A binder for this thioredoxin-like fold domain-containing protein from Bacteroidia has to cover a chemically mixed surface. Threonine-rich loops lie beside a small hydrophobic patch, with acidic and basic side chains around them. Any polar group buried there gives up water and needs a partner in return. All structures and binding effects described here are computed estimates, and none has been tested by experiment.

Target sequence: MKIIIAATKTCTHRPKLEEQLQDAGLQYEVMYFEDHPELIDTYKLKTSPLLIVDNKVESVGMPEHSQITELKNNN

Starting minibinder, 94 residues: SSSSESDDDSYAVRMRLADKAEKVSPDFKDFVDSVDDIDAEDLHSFLYILQYNLKKSKKPKAKKLADQIEKILKETSGDDIEIIIEKLKDLLNN

In the starting model, the binder's helix 3 lies across target T8, T10, F33 and the stretch from P37 to S48. The preceding binder loop meets target T12 and H13, and helix 2 rests against target K46. Each step mutates the binder and is compared with the working design, the best one up to that point.

## Step 1: Positions 34 and 39

S34→K replaces a helix 2 serine that grazes target K46, and D39→S shortens a loop aspartate hydrogen-bonded to target H13. The pair is predicted to impair binding. K34 lies against target T47, while S39 only brushes target T12. Losing the histidine bond may contribute, as may adding positive charge near target K46.

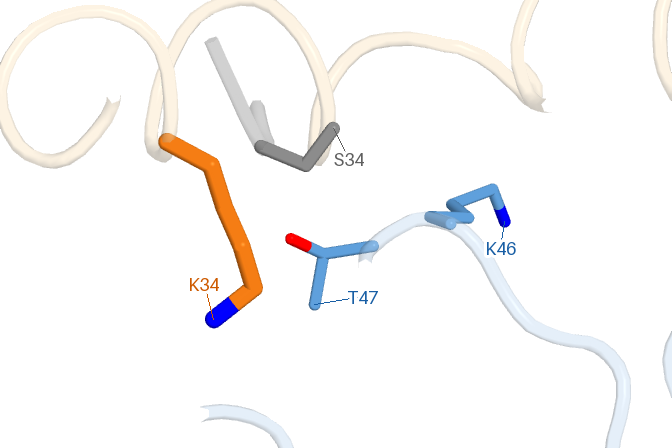
S34→K beside target K46 and T47, with the old side chain gray, the new one orange and target residues blue. These views use one predicted model apiece and draw its polar contacts as dashes; the text goes by what most predictions agree on, which may be fewer bonds.

## Step 2: Positions 30, 34 and 41

D30→Q and S34→I alter residues touching target K46, and E41→H replaces one resting on target T12. Predicted affinity falls. Q30 and I34 both lie against the lysine, but H41 hardly reaches the threonine. The added nonpolar contact may not compensate for removing an acid near K46.

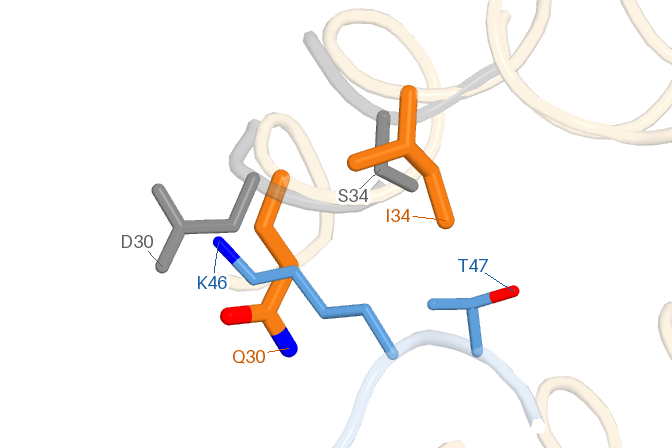
S34→I and D30→Q with target K46 and T47.

## Step 3: Positions 31, 48 and 53

F31→Q removes a ring from target K46, and Y48→A removes another from target T8, F33 and E34. N53→S shortens a residue hydrogen-bonded to the backbone of target L45. The calculation strongly disfavors the variant and finds no reliable binding geometry. Stripping away so much aromatic surface is a plausible cause.

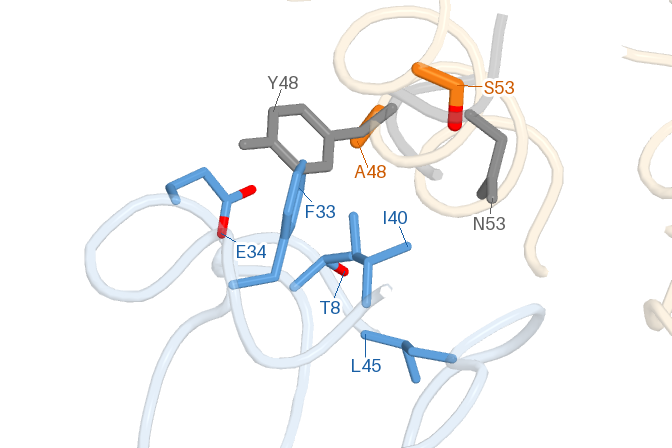
Y48→A and N53→S with target T8, F33, E34, I40 and L45.

## Step 4: Positions 31, 39 and 45

F31→Y adds a hydroxyl near target K46, and D39→E lengthens the partner of target H13. S45→I replaces a serine that hydrogen-bonds to target T8 and, through backbone, to T10. By the model, this design is far less likely to bind, and its placement is uncertain. Isoleucine cannot make the side-chain bond and may crowd the threonines.

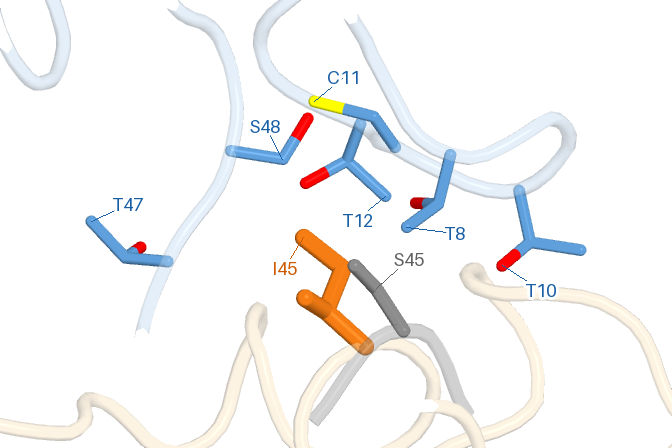
S45→I among target T8, T10, C11, T12, T47 and S48.

## Step 5: Positions 30 and 44

D30→G deletes a side chain lying against target K46, and H44→F replaces the histidine on target T10. The combination is predicted to be very harmful, with no dependable complex emerging. Glycine may loosen helix 2, and phenylalanine offers the threonine no polar partner.

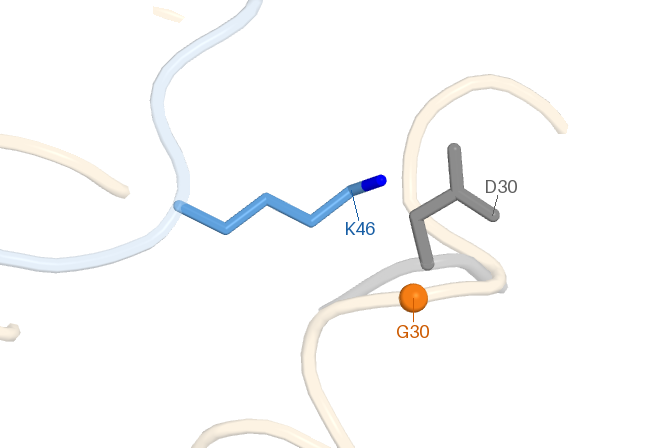
D30→G beside target K46.

## Step 6: Positions 38, 42 and 56

I38→F enlarges a residue just touching target T47. D42→N neutralizes the aspartate bonded to the side chain and backbone of target T12, and K56→Y replaces the lysine paired with target D41. The calculation disfavors the set. F38 covers target K46 and T47, N42 retains the hydrogen bonds with less packing, and Y56 hydrogen-bonds to D41. Neutral partners may be poorer substitutes for the charged ones.

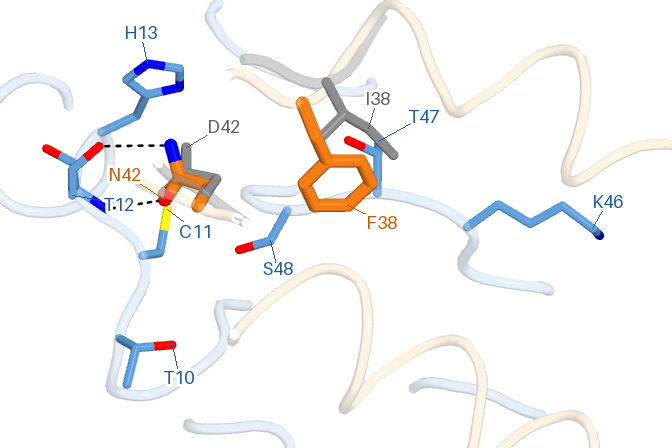
D42→N and I38→F near target T12, H13, K46 and T47.

## Step 7: Positions 37 and 44

D37→E lengthens a residue with no lasting target contact, and H44→L changes the one resting on target T10. Predicted binding weakens. L44 still meets T10, binder I38 settles on target T47, and binder E41 forms a salt bridge with target K16. However, packing on target T12 and the bond from binder N53 to target L45 are lost, suggesting that the interface shifts unfavorably.

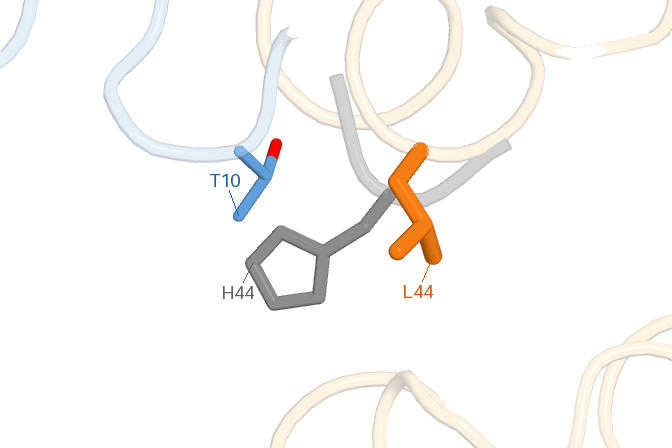
H44→L against target T10.

## Step 8: Positions 6 and 41

S6→T changes a helix 1 residue away from the interface, and E41→K reverses the charge of the loop residue on target T12. The pair is predicted to improve binding, and both enter the working design. K41 only skims T12. Binder I38 gains packing on target T47, while binder D39 loses its bond to target H13 and binder I49 leaves target F33. These contacts do not explain the gain.

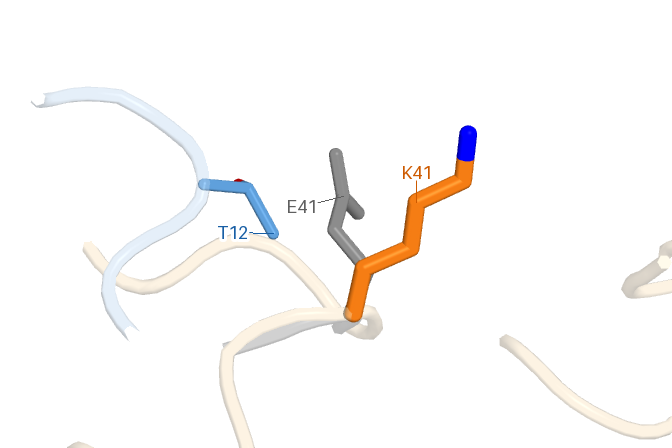
E41→K beside target T12.

## Step 9: Positions 48 and 53

Y48→F removes the hydroxyl from a ring now touching target F33, E34 and I40. N53→T replaces the hydrogen-bond partner of the target L45 backbone. Predicted affinity falls sharply. F48 stays on F33 and E34 but loses I40, which T53 only grazes. The backbone bond between binder S45 and target T10 also disappears, so helix 3 may sit less securely in this design.

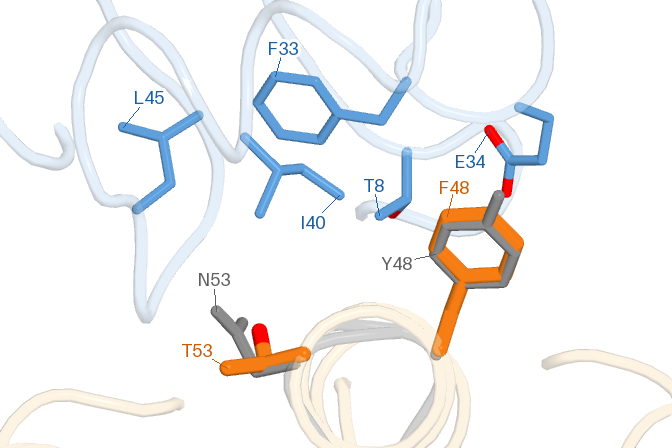
Y48→F and N53→T with target T8, F33, E34, I40 and L45.

## Step 10: Positions 29 and 48

K29→A trims a helix 2 residue with no steady target contact, and Y48→F again alters the ring on target F33, E34 and I40. The variant is strongly disfavored by the calculation. F48 loses I40 and binder I38 leaves target T47, although binder K56 adds packing on target D41. As the mutation shared with step 9, Y48→F is the likelier cause in this sequence background.

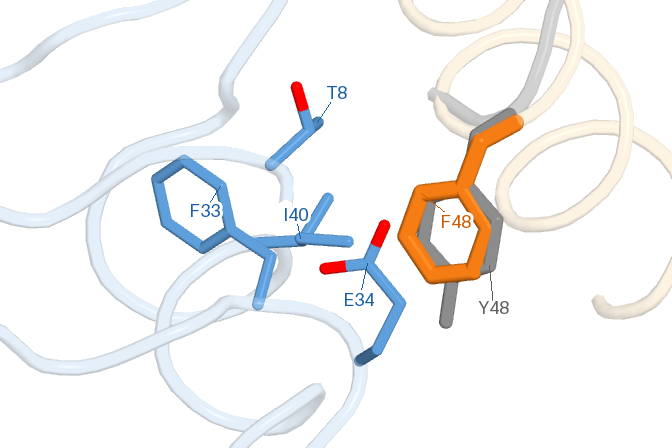
Y48→F with target T8, F33, E34 and I40.

## Step 11: Positions 31, 45 and 52

F31→L changes the ring on target K46, and S45→V removes the hydroxyl bonded to target T8. Y52→H replaces a tyrosine that covers target P37 and I40 and hydrogen-bonds to D41. Binding is predicted to be severely impaired, and the model cannot place the binder with confidence. As in step 4, a branched nonpolar residue may fit poorly at 45, though the smaller ring at 52 could matter equally.

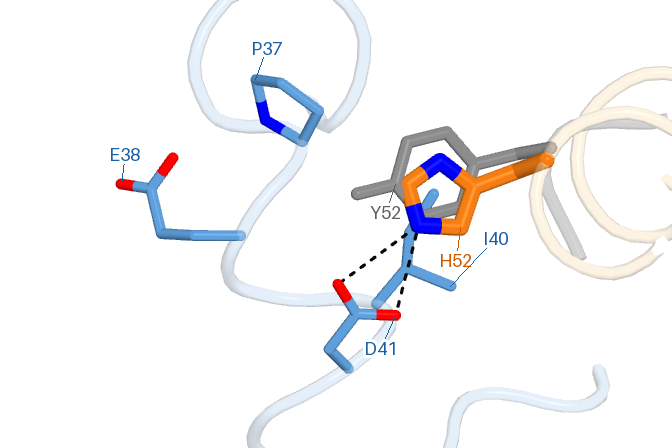
Y52→H with target P37, E38, I40 and D41.

## Step 12: Positions 31, 39 and 46

F31→W enlarges the ring on target K46, and D39→E extends a residue now barely reaching target H13. F46→W changes a helix 3 residue without steady target contact. Together they are predicted to be helpful, and all are carried forward. W31 lies against K46, W46 brushes it, and binder D30 gains a backbone hydrogen bond to it. E39 remains marginal, binder I38 loosens from target T47, and binder K41 rests on target T12, near the like-charged K16. Broad indole rings suit a lysine's long aliphatic chain, which may explain the gain, although no mutation is tested alone.

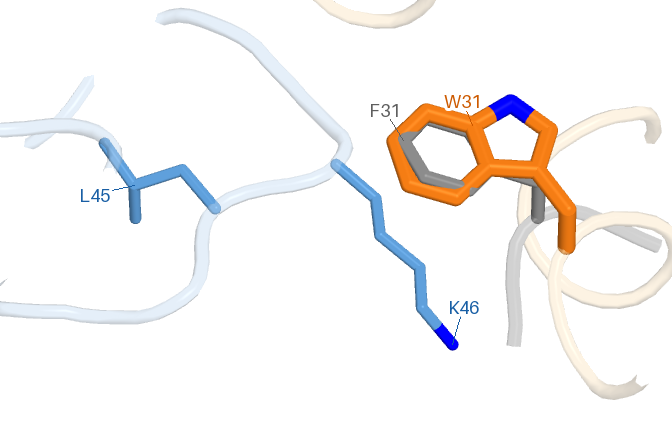
F31→W with target L45 and K46.

## Step 13: Positions 42 and 48

D42→P replaces the hydrogen-bond partner of target T12, and Y48→I removes the ring spanning target T8, F33, E34 and I40. The model finds this variant much less likely to bind and gives no trustworthy arrangement. Proline cannot reproduce the aspartate's bonds, and isoleucine probably lacks the reach of an aromatic ring.

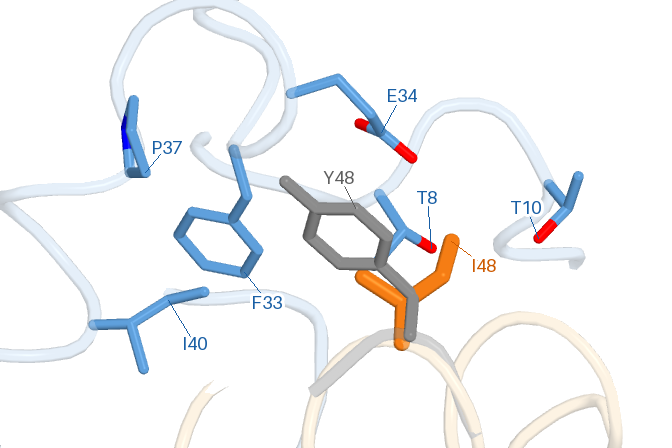
Y48→I, laid onto the earlier design's pose, with target T8, F33, E34 and I40.

## Step 14: Positions 41, 52 and 53

K41→R changes the residue on target T12. Y52→F removes the hydroxyl bonded to target D41, and N53→S shortens the partner of target L45. Predicted affinity drops steeply. R41 has no steady contact, F52 lies on target F33, P37 and I40, and S53 grazes I40. Binder I49 also reaches I40, but the bonds to D41 and L45 are gone, as is binder D30's bond to target K46. Extra hydrophobic contact apparently fails to repay these polar losses.

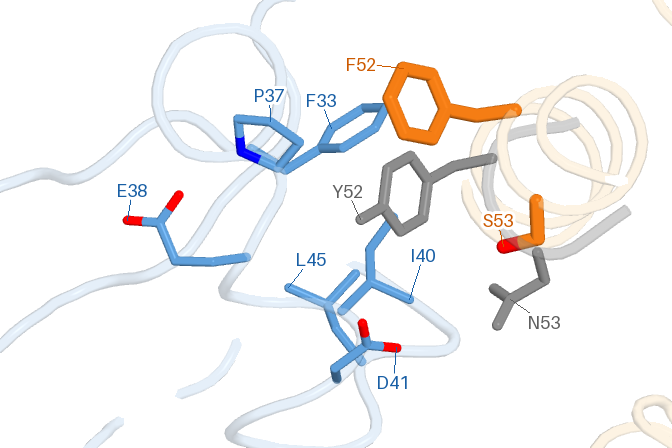
Y52→F and N53→S with target F33, P37, I40, D41 and L45.

## Step 15: Positions 37, 42 and 52

D37→N neutralizes a residue now resting on target T47, and D42→N does the same at target T12. Y52→K replaces the ring over target P37, I40 and D41. The set is predicted to be highly harmful, leaving the binding mode unresolved. Lysine could pair with D41 but would probably cover the hydrophobic patch poorly. Since N42 still allows a defined complex in step 6, position 52 is the stronger suspect.

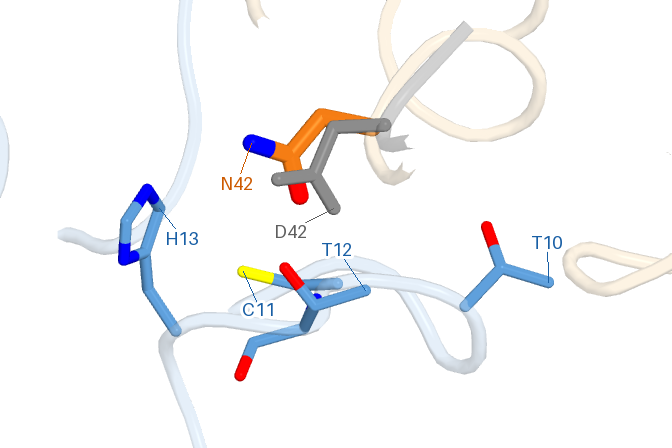
D42→N, laid onto the earlier design's pose, with target T10, C11, T12 and H13.

## Step 16: Positions 48 and 53

Y48→F and N53→T return, now alongside W31, E39 and W46. The tyrosine touches target T8, F33, E34 and I40, and the asparagine bonds to the target L45 backbone. Predicted affinity rises, and both mutations join the working design. F48 keeps T8, F33 and E34, while binder I49 takes up I40. T53 lightly touches I40 and L45, and binder D30 loses its bond to target K46. Unlike in step 9, binder S45 retains its backbone bond to target T10. The step 12 mutations may seat the helix so that it accommodates this pair.

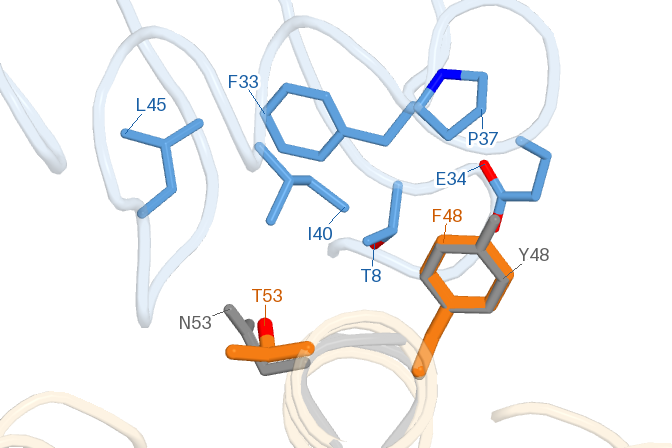
Y48→F and N53→T with target T8, F33, E34, P37, I40 and L45.

## Step 17: Positions 38 and 48

I38→L alters a loop residue grazing target T47, and F48→Y restores the hydroxyl on the ring over target T8, F33 and E34. The calculation disfavors the pair. Y48 regains target I40, while L38 makes no lasting contact. Either the loop prefers isoleucine or tyrosine suits this background less well, and the contacts do not settle which.

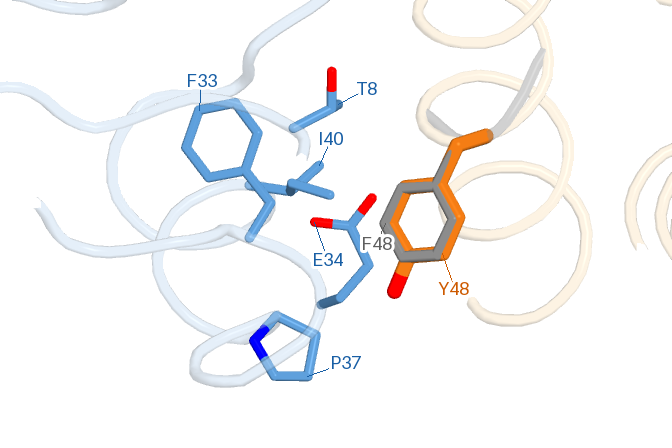
F48→Y with target T8, F33, E34, P37 and I40.

## Step 18: Positions 38 and 71

I38→V shortens the residue near target T47, and K71→Q neutralizes a helix 4 residue outside the interface. By the model, binding becomes less likely. Yet V38 rests on T47 and binder E39 gains a hydrogen bond to target H13. The contacts leave the decline unexplained, and the cause may lie within the binder's own fold.

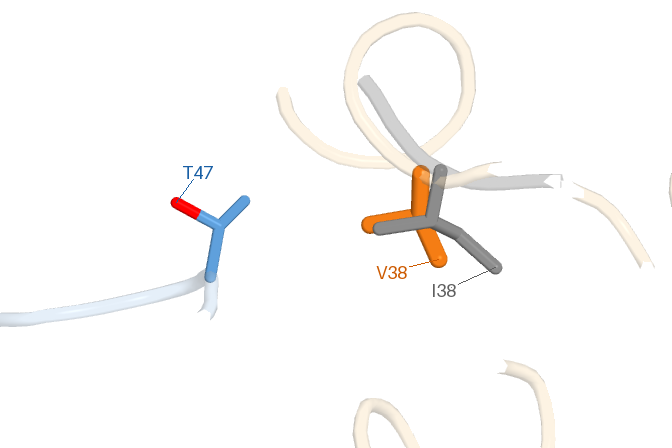
I38→V beside target T47.

## Step 19: Positions 30 and 56

D30→L replaces an aspartate now only brushing target K46, and K56→E reverses the charge of the salt-bridge partner of target D41. The mutations are predicted to impair binding. L30 remains peripheral, E56 sits close to D41, and binder I49 loses target F33. Exchanging attraction for repulsion between carboxylates is the most direct explanation.

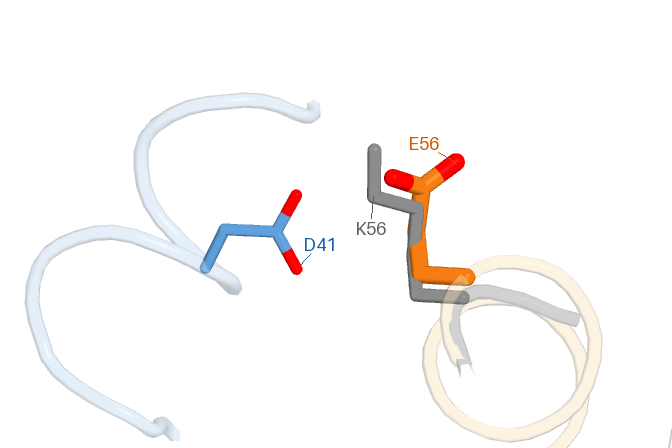
K56→E beside target D41.

## What the predictions favor

The best design is that of step 16, carrying S6→T, F31→W, D39→E, E41→K, F46→W, Y48→F and N53→T. It is predicted to bind far better than the starting design, and its interface is modeled with confidence.

Final sequence: SSSSETDDDSYAVRMRLADKAEKVSPDFKDWVDSVDDIEAKDLHSWLFILQYTLKKSKKPKAKKLADQIEKILKETSGDDIEIIIEKLKDLLNN

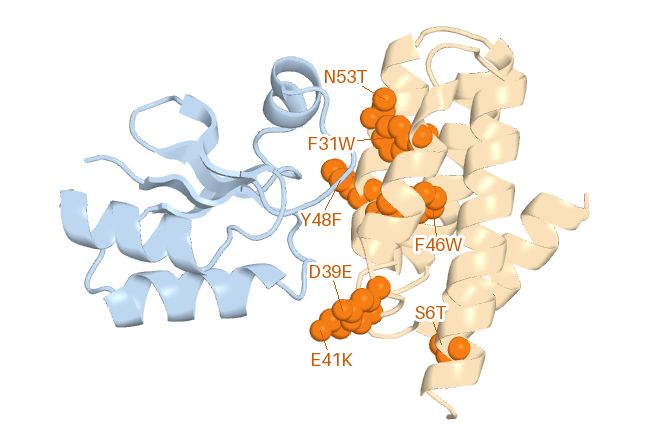
The final complex, with the target pale blue, the binder pale orange and side chains that differ from the start as orange spheres.

The predictions favor a hydrophobic face on helix 3, with polar anchors at both ends. Binder F48 covers target T8, F33 and E34, while I49 spans target T8, F33, I40, K46 and T47. Position 48 appears to need an aromatic ring, with phenylalanine favored only together with T53 and the step 12 mutations. At 52, tyrosine both covers target P37 and I40 and hydrogen-bonds to D41, which also pairs with the positive charge of binder K56.

At the other end, the model favors polar residues matched to the target's threonines: aspartate at 42 for T12, histidine at 44 for T10 and a small serine at 45 for T8. On helix 2, tryptophan at 31 against target K46 is favored in combination with E39 and W46, while binder S34 and D37 add contact with target K46 and T47.

The substitutions to avoid, as far as combined mutations can show, are nonpolar residues at 42, 44 or 45, nonaromatic ones at 48, replacements for Y52 and an acid at 56. Additional contacts alone do not ensure higher predicted affinity, and the same mutations can be favored in one background and disfavored in another.